Binder design against the mechanosensitive ion channel protein MscS from Bacteroidales

Target sequence: MSGRLRVGDYIECDGIRGKVDNITYQSTQIEAVDGSIMAFPNSSLFAKNFKNLTRNNSYEFLGLPVGVAYGTDVEHARKVILNALAPLRKSDKFGRQVVEEKYGIQVVLNGFGDSSVDLVVKQYVLVDQRTGYIAAANERIYNALNASGIEIPFPQRDLNIRQMPSSDAN

Starting minibinder: SSVEKLLRDFRNRLRNMRKKATPAFLRSLFGISEDASPEEVYEEAERFLRELFEPELREEARREARRQ

The predicted pose of the binder on its target:
């Protein structure tokens, strides 16, 4: 496939990722993740080893953190999460596999936190579908864990004073 | 260094595991033998966590060596 660039493509070069904002006869403007705009001479950019993440149907690793209470049956939580995400593995409305099929979705231990046993949901997702996938996946995981009675701890912090019992426990 | 930071983070994870996870929980989580003593359970769980950690440490060490 051609290595040509188009406005809107995501590219990565020298560890810098950005969206092509503008292409002129002599230069290409990239908007980096932090919103900064960089301009590269086209000759310099094409002399480099860059990746066109959009045009190659590029997949990117995604690790979604999920915390569960200490003592949770982790195998049960894994199954609940995998079942909740199964519908997202299907092709998108444009016929592309949003989740890279070969590696699938894996739920693995990531660590032991102050309030939770930290799991991570691992998959590879099409770069240009990543944001929508994250939103859909997080919602499905949250709803499924709650529906299954699996506790999702939250960080210790002051409770809403309006919600405090009249006992003045605070 | 970034390698030192990774090592500190890993040690913190081990500390949390020992403080907050029971041997019974770890036996279930990692499939550790019922015959293992509590200390053996923690040692085995550390081995599993080290195996998860080692690829990240190896990659960071490679990067640091390149910067020299």
């Amino acid at each position: 496939m051609s290595g040509r660039l188009r406005v809107g493509d995501y590219i990565e070069c020298d560890g810098i990722r950005g969206k092509v904002d503008n292409i002129t006869y002599q230069s290409t403007q990239i908007e980096a993740v932090d919103g900064s705009i960089m301009a590269f001479p086209n000759s310099s950019l094409f002399a480099k080893n860059f990746k066109n993440l959009t045009r190659n149907n590029s997949y990117e690793f995604l690790g979604l953190p999920v915390g569960v209470a200490y003592g949770t049956d982790v195998e049960h939580a894994r199954k609940v999460i995998l079942n909740a995400l199964a519908p997202l593995r299907k092709s998108d409305k444009f016929g592309r596999q949003v989740v890279e099929e070969k590696y699938g979705i894996q739920v693995v231990l990531n660590g032991f936190g102050d309030s939770s046993v930290d799991l991570v949901v691992k998959q590879y997702v099409l770069v240009d579908q990543r944001t929508g996938y994250i939103a859909a996946a997080n919602e499905r995981i949250y709803n499924a864990l709650n529906a299954s009675g699996i506790e999702i701890p939250f960080p210790q912090r002051d409770l809403n004073i309006r919600q405090m019992p009249s006992s003045d426990a605070n | 260094s970034s390698v030192e930071k990774l090592l500190r983070d890993f040690r913190n994870r081990l500390r949390n595991m020992r403080k907050k996870a029971t041997p019974a929980f770890l036996r279930s989580l990692f499939g550790i033998s019922e015959d293992a003593s509590p200390e053996e359970v923690y040692e085995e769980a550390e081995r599993f966590l080290r195996e998860l950690f080692e690829p990240e440490l190896r990659e960071e060490a490679r990067r640091e060596a390149r910067r020299q």

All structures and changes in binding described here are computed, and none has been tested by experiment.

1. R13Y/N16K, in the binder's first helix, lowers computed binding. Neither the starting design nor this variant can be placed reliably on the target, so contacts cannot explain the drop. The start remains the working design.

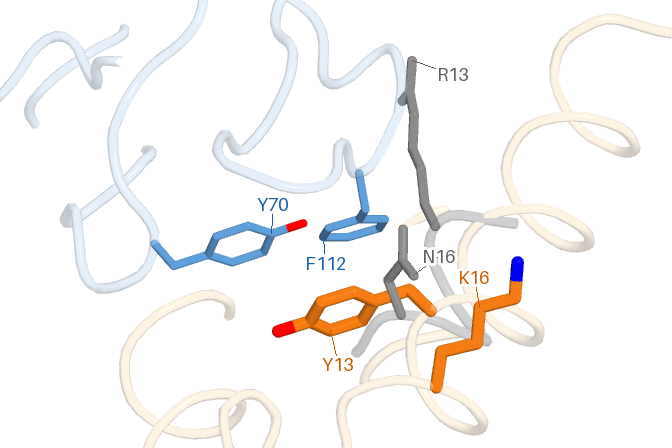
R13Y/N16K near target Tyr70 and Phe112, with the old binder laid onto the new pose, old side chains in gray, new ones in orange and target residues in blue. Throughout, dashed lines are the polar contacts of just the one model drawn; some don't hold up in repeat predictions, and the text doesn't count them.

2. M17S gives a poorer predicted binder and is dropped. It trades a long hydrophobic side chain in helix 1 for a small polar one, but the binding mode is uncertain with either.

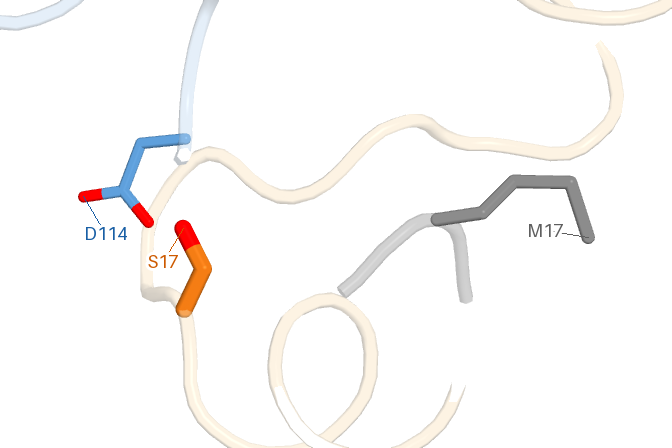
M17S near target Asp114, with the old binder laid onto the new pose.

3. With A21H/L49F/L52Y, computed binding goes down. Aromatic rings enter the loop after helix 1 and two sites in helix 3 without yielding an interpretable interface. None is kept.

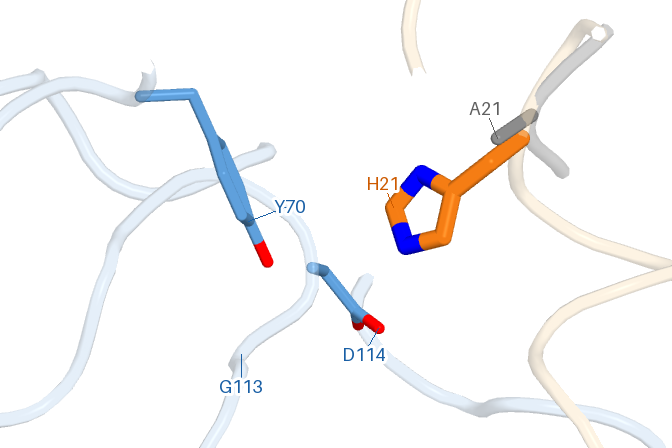
A21H near target Tyr70, Gly113 and Asp114, with the old binder overlaid on the new pose.

4. L29F, in helix 2, makes a poorer predicted binder. The side chain grows while staying hydrophobic, but the binder's placement is too doubtful to suggest a cause. Leucine stays.

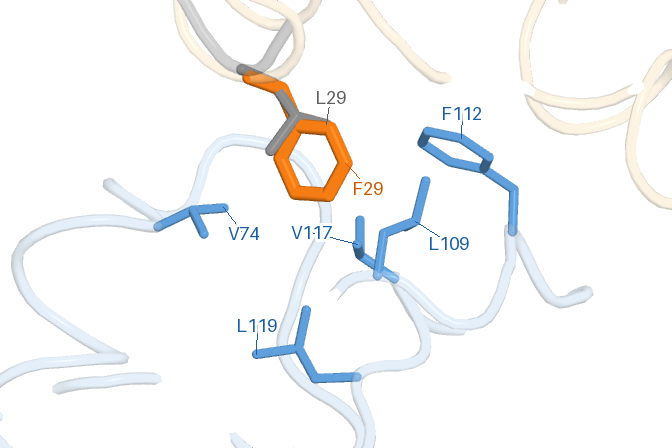
L29F among target Val74, Leu109, Phe112, Val117 and Leu119, with the old binder overlaid on the new pose.

5. F53Y raises computed binding and joins the working design. The mutation adds a hydroxyl to a ring in helix 3. The binder can now be placed on the target, yet its Tyr53 makes no consistent contact there, so the benefit may be indirect.

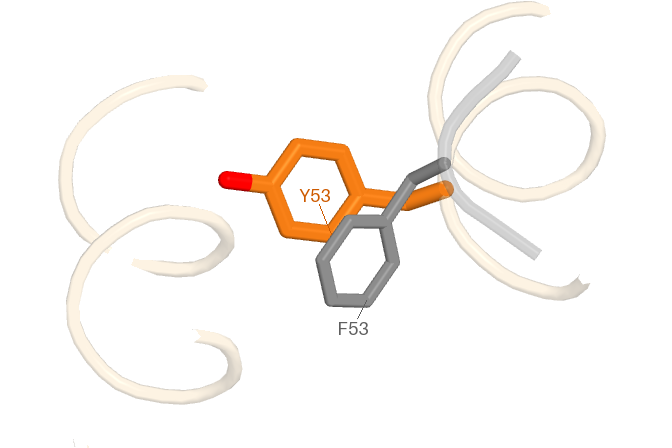
F53Y, with the old binder laid onto the new pose and no target residue near enough to draw.

6. K20H/S28K gives a better predicted binder, and both mutations carry forward. In helix 1, His20 retains lysine's packing against target Tyr70 and its hydrogen bond to the target Asp114 backbone, though it no longer packs against that aspartate. In helix 2, Lys28 forms a salt bridge with target Asp73, where serine had no regular partner. Binder Leu52 also gains contact with target Leu109. This step cannot separate the two mutations' contributions.

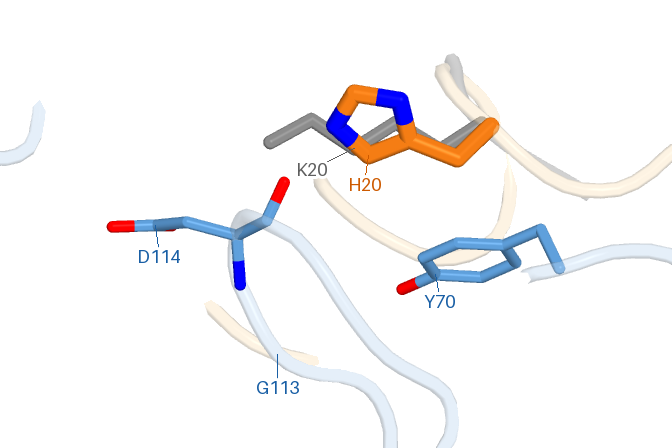
K20H beside target Tyr70, Gly113 and Asp114, with the old binder overlaid on the new pose.

7. R8K leaves computed binding about level. This helix 1 position keeps its positive charge, and neither side chain consistently engages the target, which fits the outcome. The working design retains Arg8.

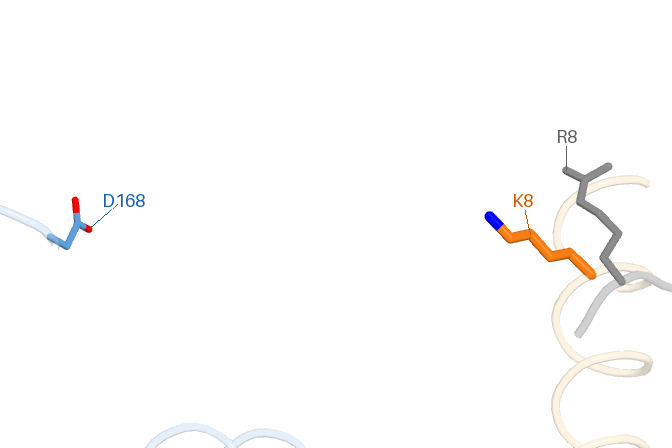
R8K, shown with target Asp168.

8. With N12R/R13S/E56R, computed binding rises sharply. In helix 1, Arg13 lay against target Gly111, whereas the smaller Ser13 hydrogen-bonds to the backbone of target Phe112. Binder position 12, previously unengaged, only grazes target Phe112 and Asp114. In helix 3, Arg56 bonds to the backbone and side chain of target Asn110, where glutamate had no lasting contact. Binder Asn16 also gains a bond to the target Gly113 backbone, and binder Leu52 now meets target Asn110. Better pairing with exposed backbone plausibly explains the gain, though no single mutation can be credited. All three are kept.

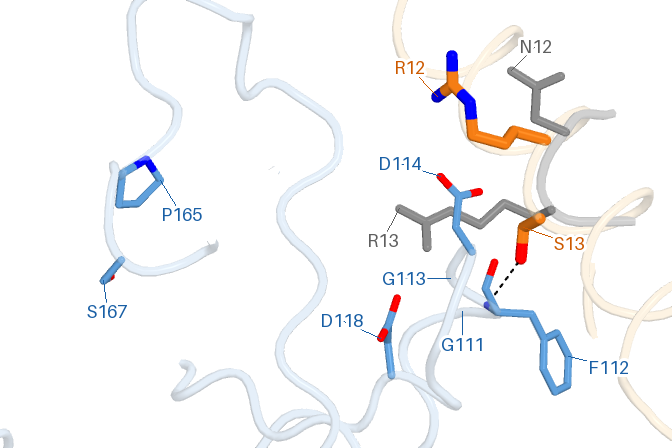
N12R/R13S with target residues including Gly111, Phe112, Gly113 and Asp114.

9. F10L/L52M makes little difference to computed binding and is not adopted. Position 10, in helix 1, stays outside the interface. In helix 3, the flexible Met52 covers target Leu109 and Asn110 as leucine did. Binder Arg56 loses its bond to the target Asn110 backbone at no evident net cost.

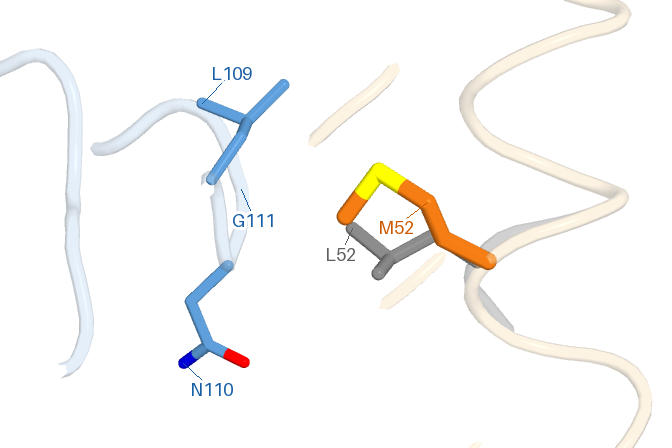
L52M beside target Leu109, Asn110 and Gly111.

10. H20Y/L29F/R56N produces a far poorer predicted binder and is discarded. Binder Tyr20 rests against target Tyr70 and Asp114 but lacks histidine's backbone hydrogen bond. Binder Phe29 keeps target Val74 but leaves Phe112 for Leu109, Val117 and Leu119. The shorter binder Asn56 loses the bonds to target Asn110. Any of these losses could matter, and a new salt bridge from binder Arg12 to target Asp114 does not compensate.

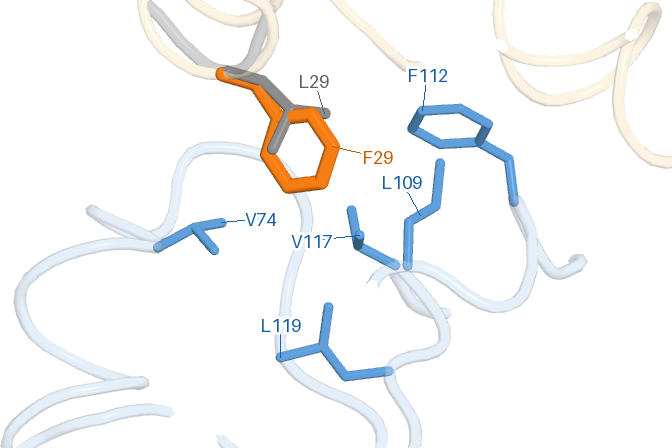
L29F among target Val74, Leu109, Phe112, Val117 and Leu119.

11. M17K/F25Y sends computed binding steeply down. In the working design, which stands, Met17 lies against target Phe112, and Phe25 in helix 2 covers target Gly71, Val74 and Val117. The variant has no dependable binding mode. A charge beside a hydrophobic ring could be costly, as could the added hydroxyl, and this step cannot distinguish them.

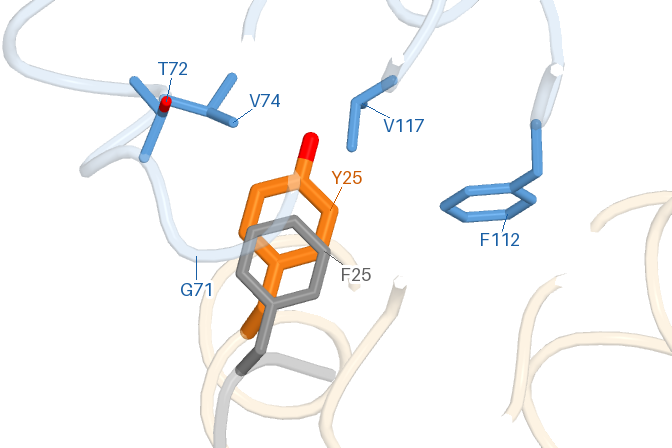
F25Y near target Gly71, Thr72, Val74, Phe112 and Val117, with the variant laid onto the earlier design's pose.

12. After L52F, computed binding falls. Binder Phe52 still touches target Asn110 but loses Leu109, and binder Arg56 no longer hydrogen-bonds to target Asn110 at all. Since methionine was tolerated, the rigid ring probably fits this site less well than an aliphatic chain. Leucine is retained.

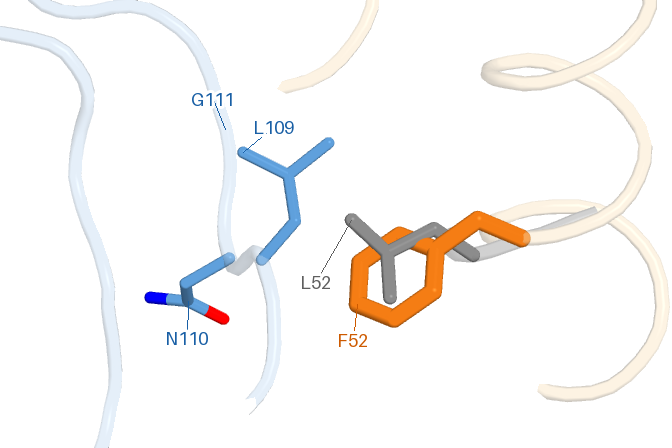
L52F beside target Leu109, Asn110 and Gly111.

13. F25Y alone yields a comparable predicted binder and is not carried forward. Binder Tyr25 keeps target Gly71 and Val117, exchanging Val74 for packing and a backbone hydrogen bond at target Thr72. The exchange appears even, which points to M17K as the likely source of the loss in step 11.

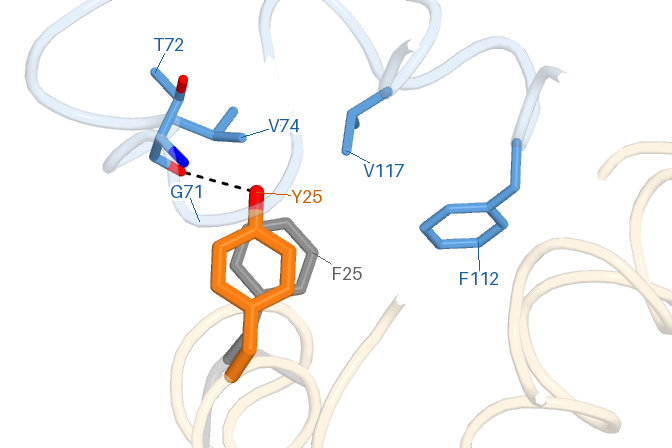
F25Y with target Gly71, Thr72, Val74, Phe112 and Val117.

14. N16S/L26Y/K28L lowers computed binding greatly and is set aside. Binder Asn16 had nestled against target Phe112 and Gly113, hydrogen-bonding to their backbones and to target Asp114. In helix 2, Leu26 had touched target Phe112 and Lys28 had paired with target Asp73. The variant cannot be positioned with confidence, so each mutation's share of the loss is unclear.

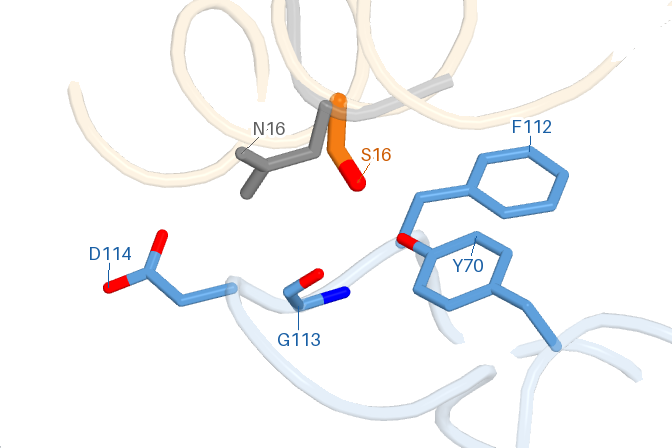
N16S near target Tyr70, Phe112, Gly113 and Asp114, with the variant laid onto the earlier design's pose.

15. With K28N, computed binding holds roughly steady. The salt bridge to target Asp73 gives way to a glancing contact, suggesting that it contributes little, perhaps because water competes for the charges. The working design keeps Lys28.

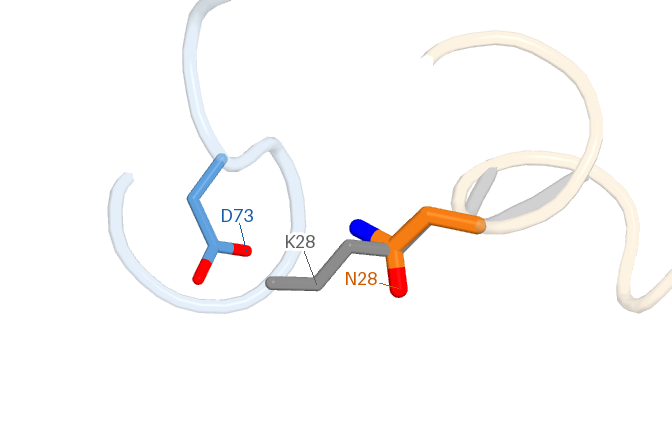
K28N beside target Asp73.

16. M17F/R56Q is a poorer predicted binder and is not kept. Binder Phe17 preserves the contact with target Phe112, but binder Gln56 loses hold of target Asn110. New packing of binder Ser13 against target Phe112 and a bond from binder Tyr53 to the target Asn110 backbone do not make up the difference. Losing arginine is a plausible cause, consistent with step 10, although the bulkier ring may contribute.

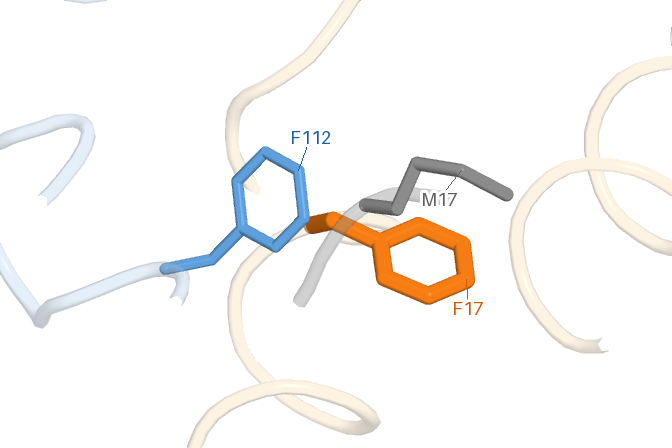
M17F against target Phe112.

17. K28E leaves computed binding essentially unchanged. A negative charge now sits near target Asp73 in place of the salt bridge, so the contacts would suggest a penalty that does not appear. This tolerance hints that K20H mattered more in step 6. The working design stays as it is.

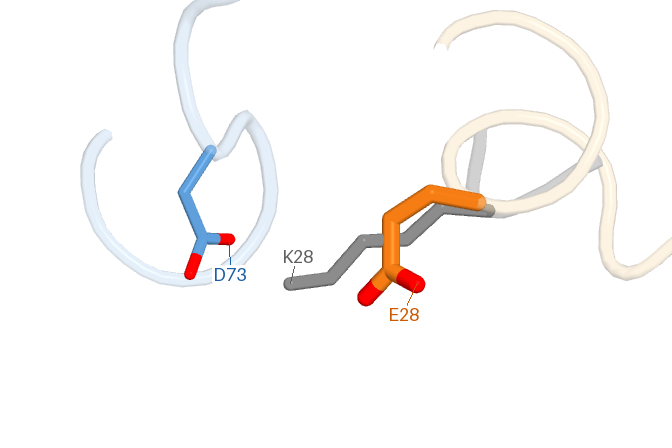
K28E beside target Asp73.

18. N16S/A21L/F25H brings computed binding down and is dropped. Binder Ser16 keeps only part of asparagine's network, touching target Phe112 and bonding to the target Gly113 backbone. In the binder's loop, Leu21 reaches target Phe112 as well as Tyr70, while the more polar His25 in helix 2 loses target Gly71, Val74 and Val117. The lost bonds and hydrophobic cover probably outweigh the added packing, but their effects are not separated.

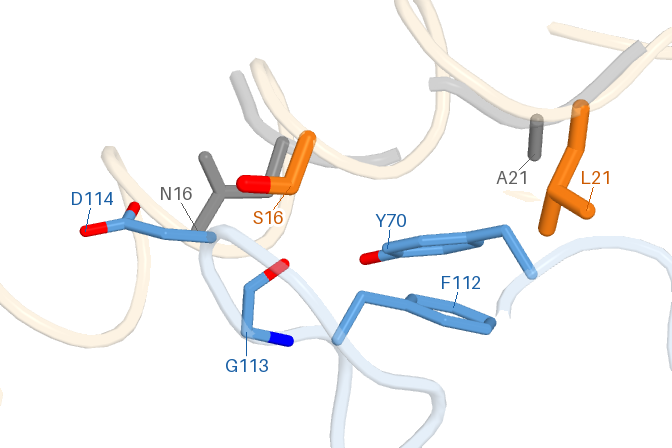
N16S/A21L with target Tyr70, Phe112, Gly113 and Asp114.

The best design overall is the one from step 8. It carries N12R/R13S/K20H/S28K/F53Y/E56R, has a confidently modeled interface and is a far better predicted binder than the start.

Final sequence: SSVEKLLRDFRRSLRNMRKHATPAFLRKLFGISEDASPEEVYEEAERFLRELYEPRLREEARREARRQ

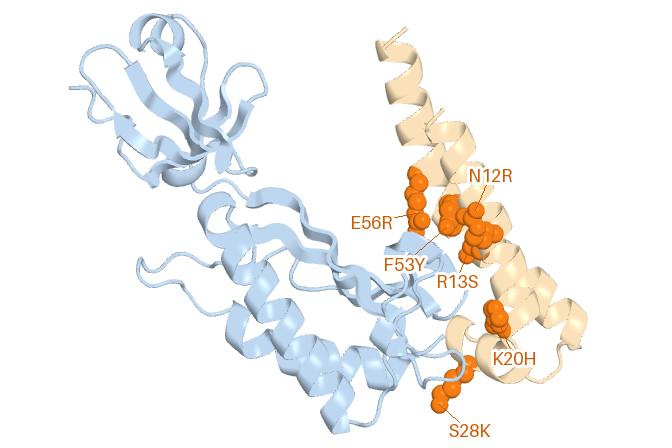
The final complex, with the target in pale blue, the binder in pale orange and side chains that differ from the start as orange spheres.

The predictions favor a hydrophobic center bordered by hydrogen bonds to the target's backbone. Binder Met17, Leu26, Leu29, Phe30 and Leu49 surround target Phe112, and binder Ala21 lies against target Tyr70. Binder position 25 suits phenylalanine or tyrosine over target Gly71 and Val117, while position 52 suits leucine or methionine against target Leu109 and Asn110.

The favored polar side chains on the binder are Ser13 and Asn16 along target Phe112 to Asp114, His20 at target Tyr70 and Asp114, and the long Arg56 reaching target Asn110. Support for each comes from combined mutations. Binder Tyr53 improves computed binding on its own for reasons the contacts do not reveal, whereas position 28 accepts a positive, neutral or negative side chain despite its modeled salt bridge.

In the binder, the predictions argue against a charged or small polar residue at 17 and phenylalanine at 29 or 52. Less directly, they also discourage histidine at 25 and shorter side chains at 16 or 56.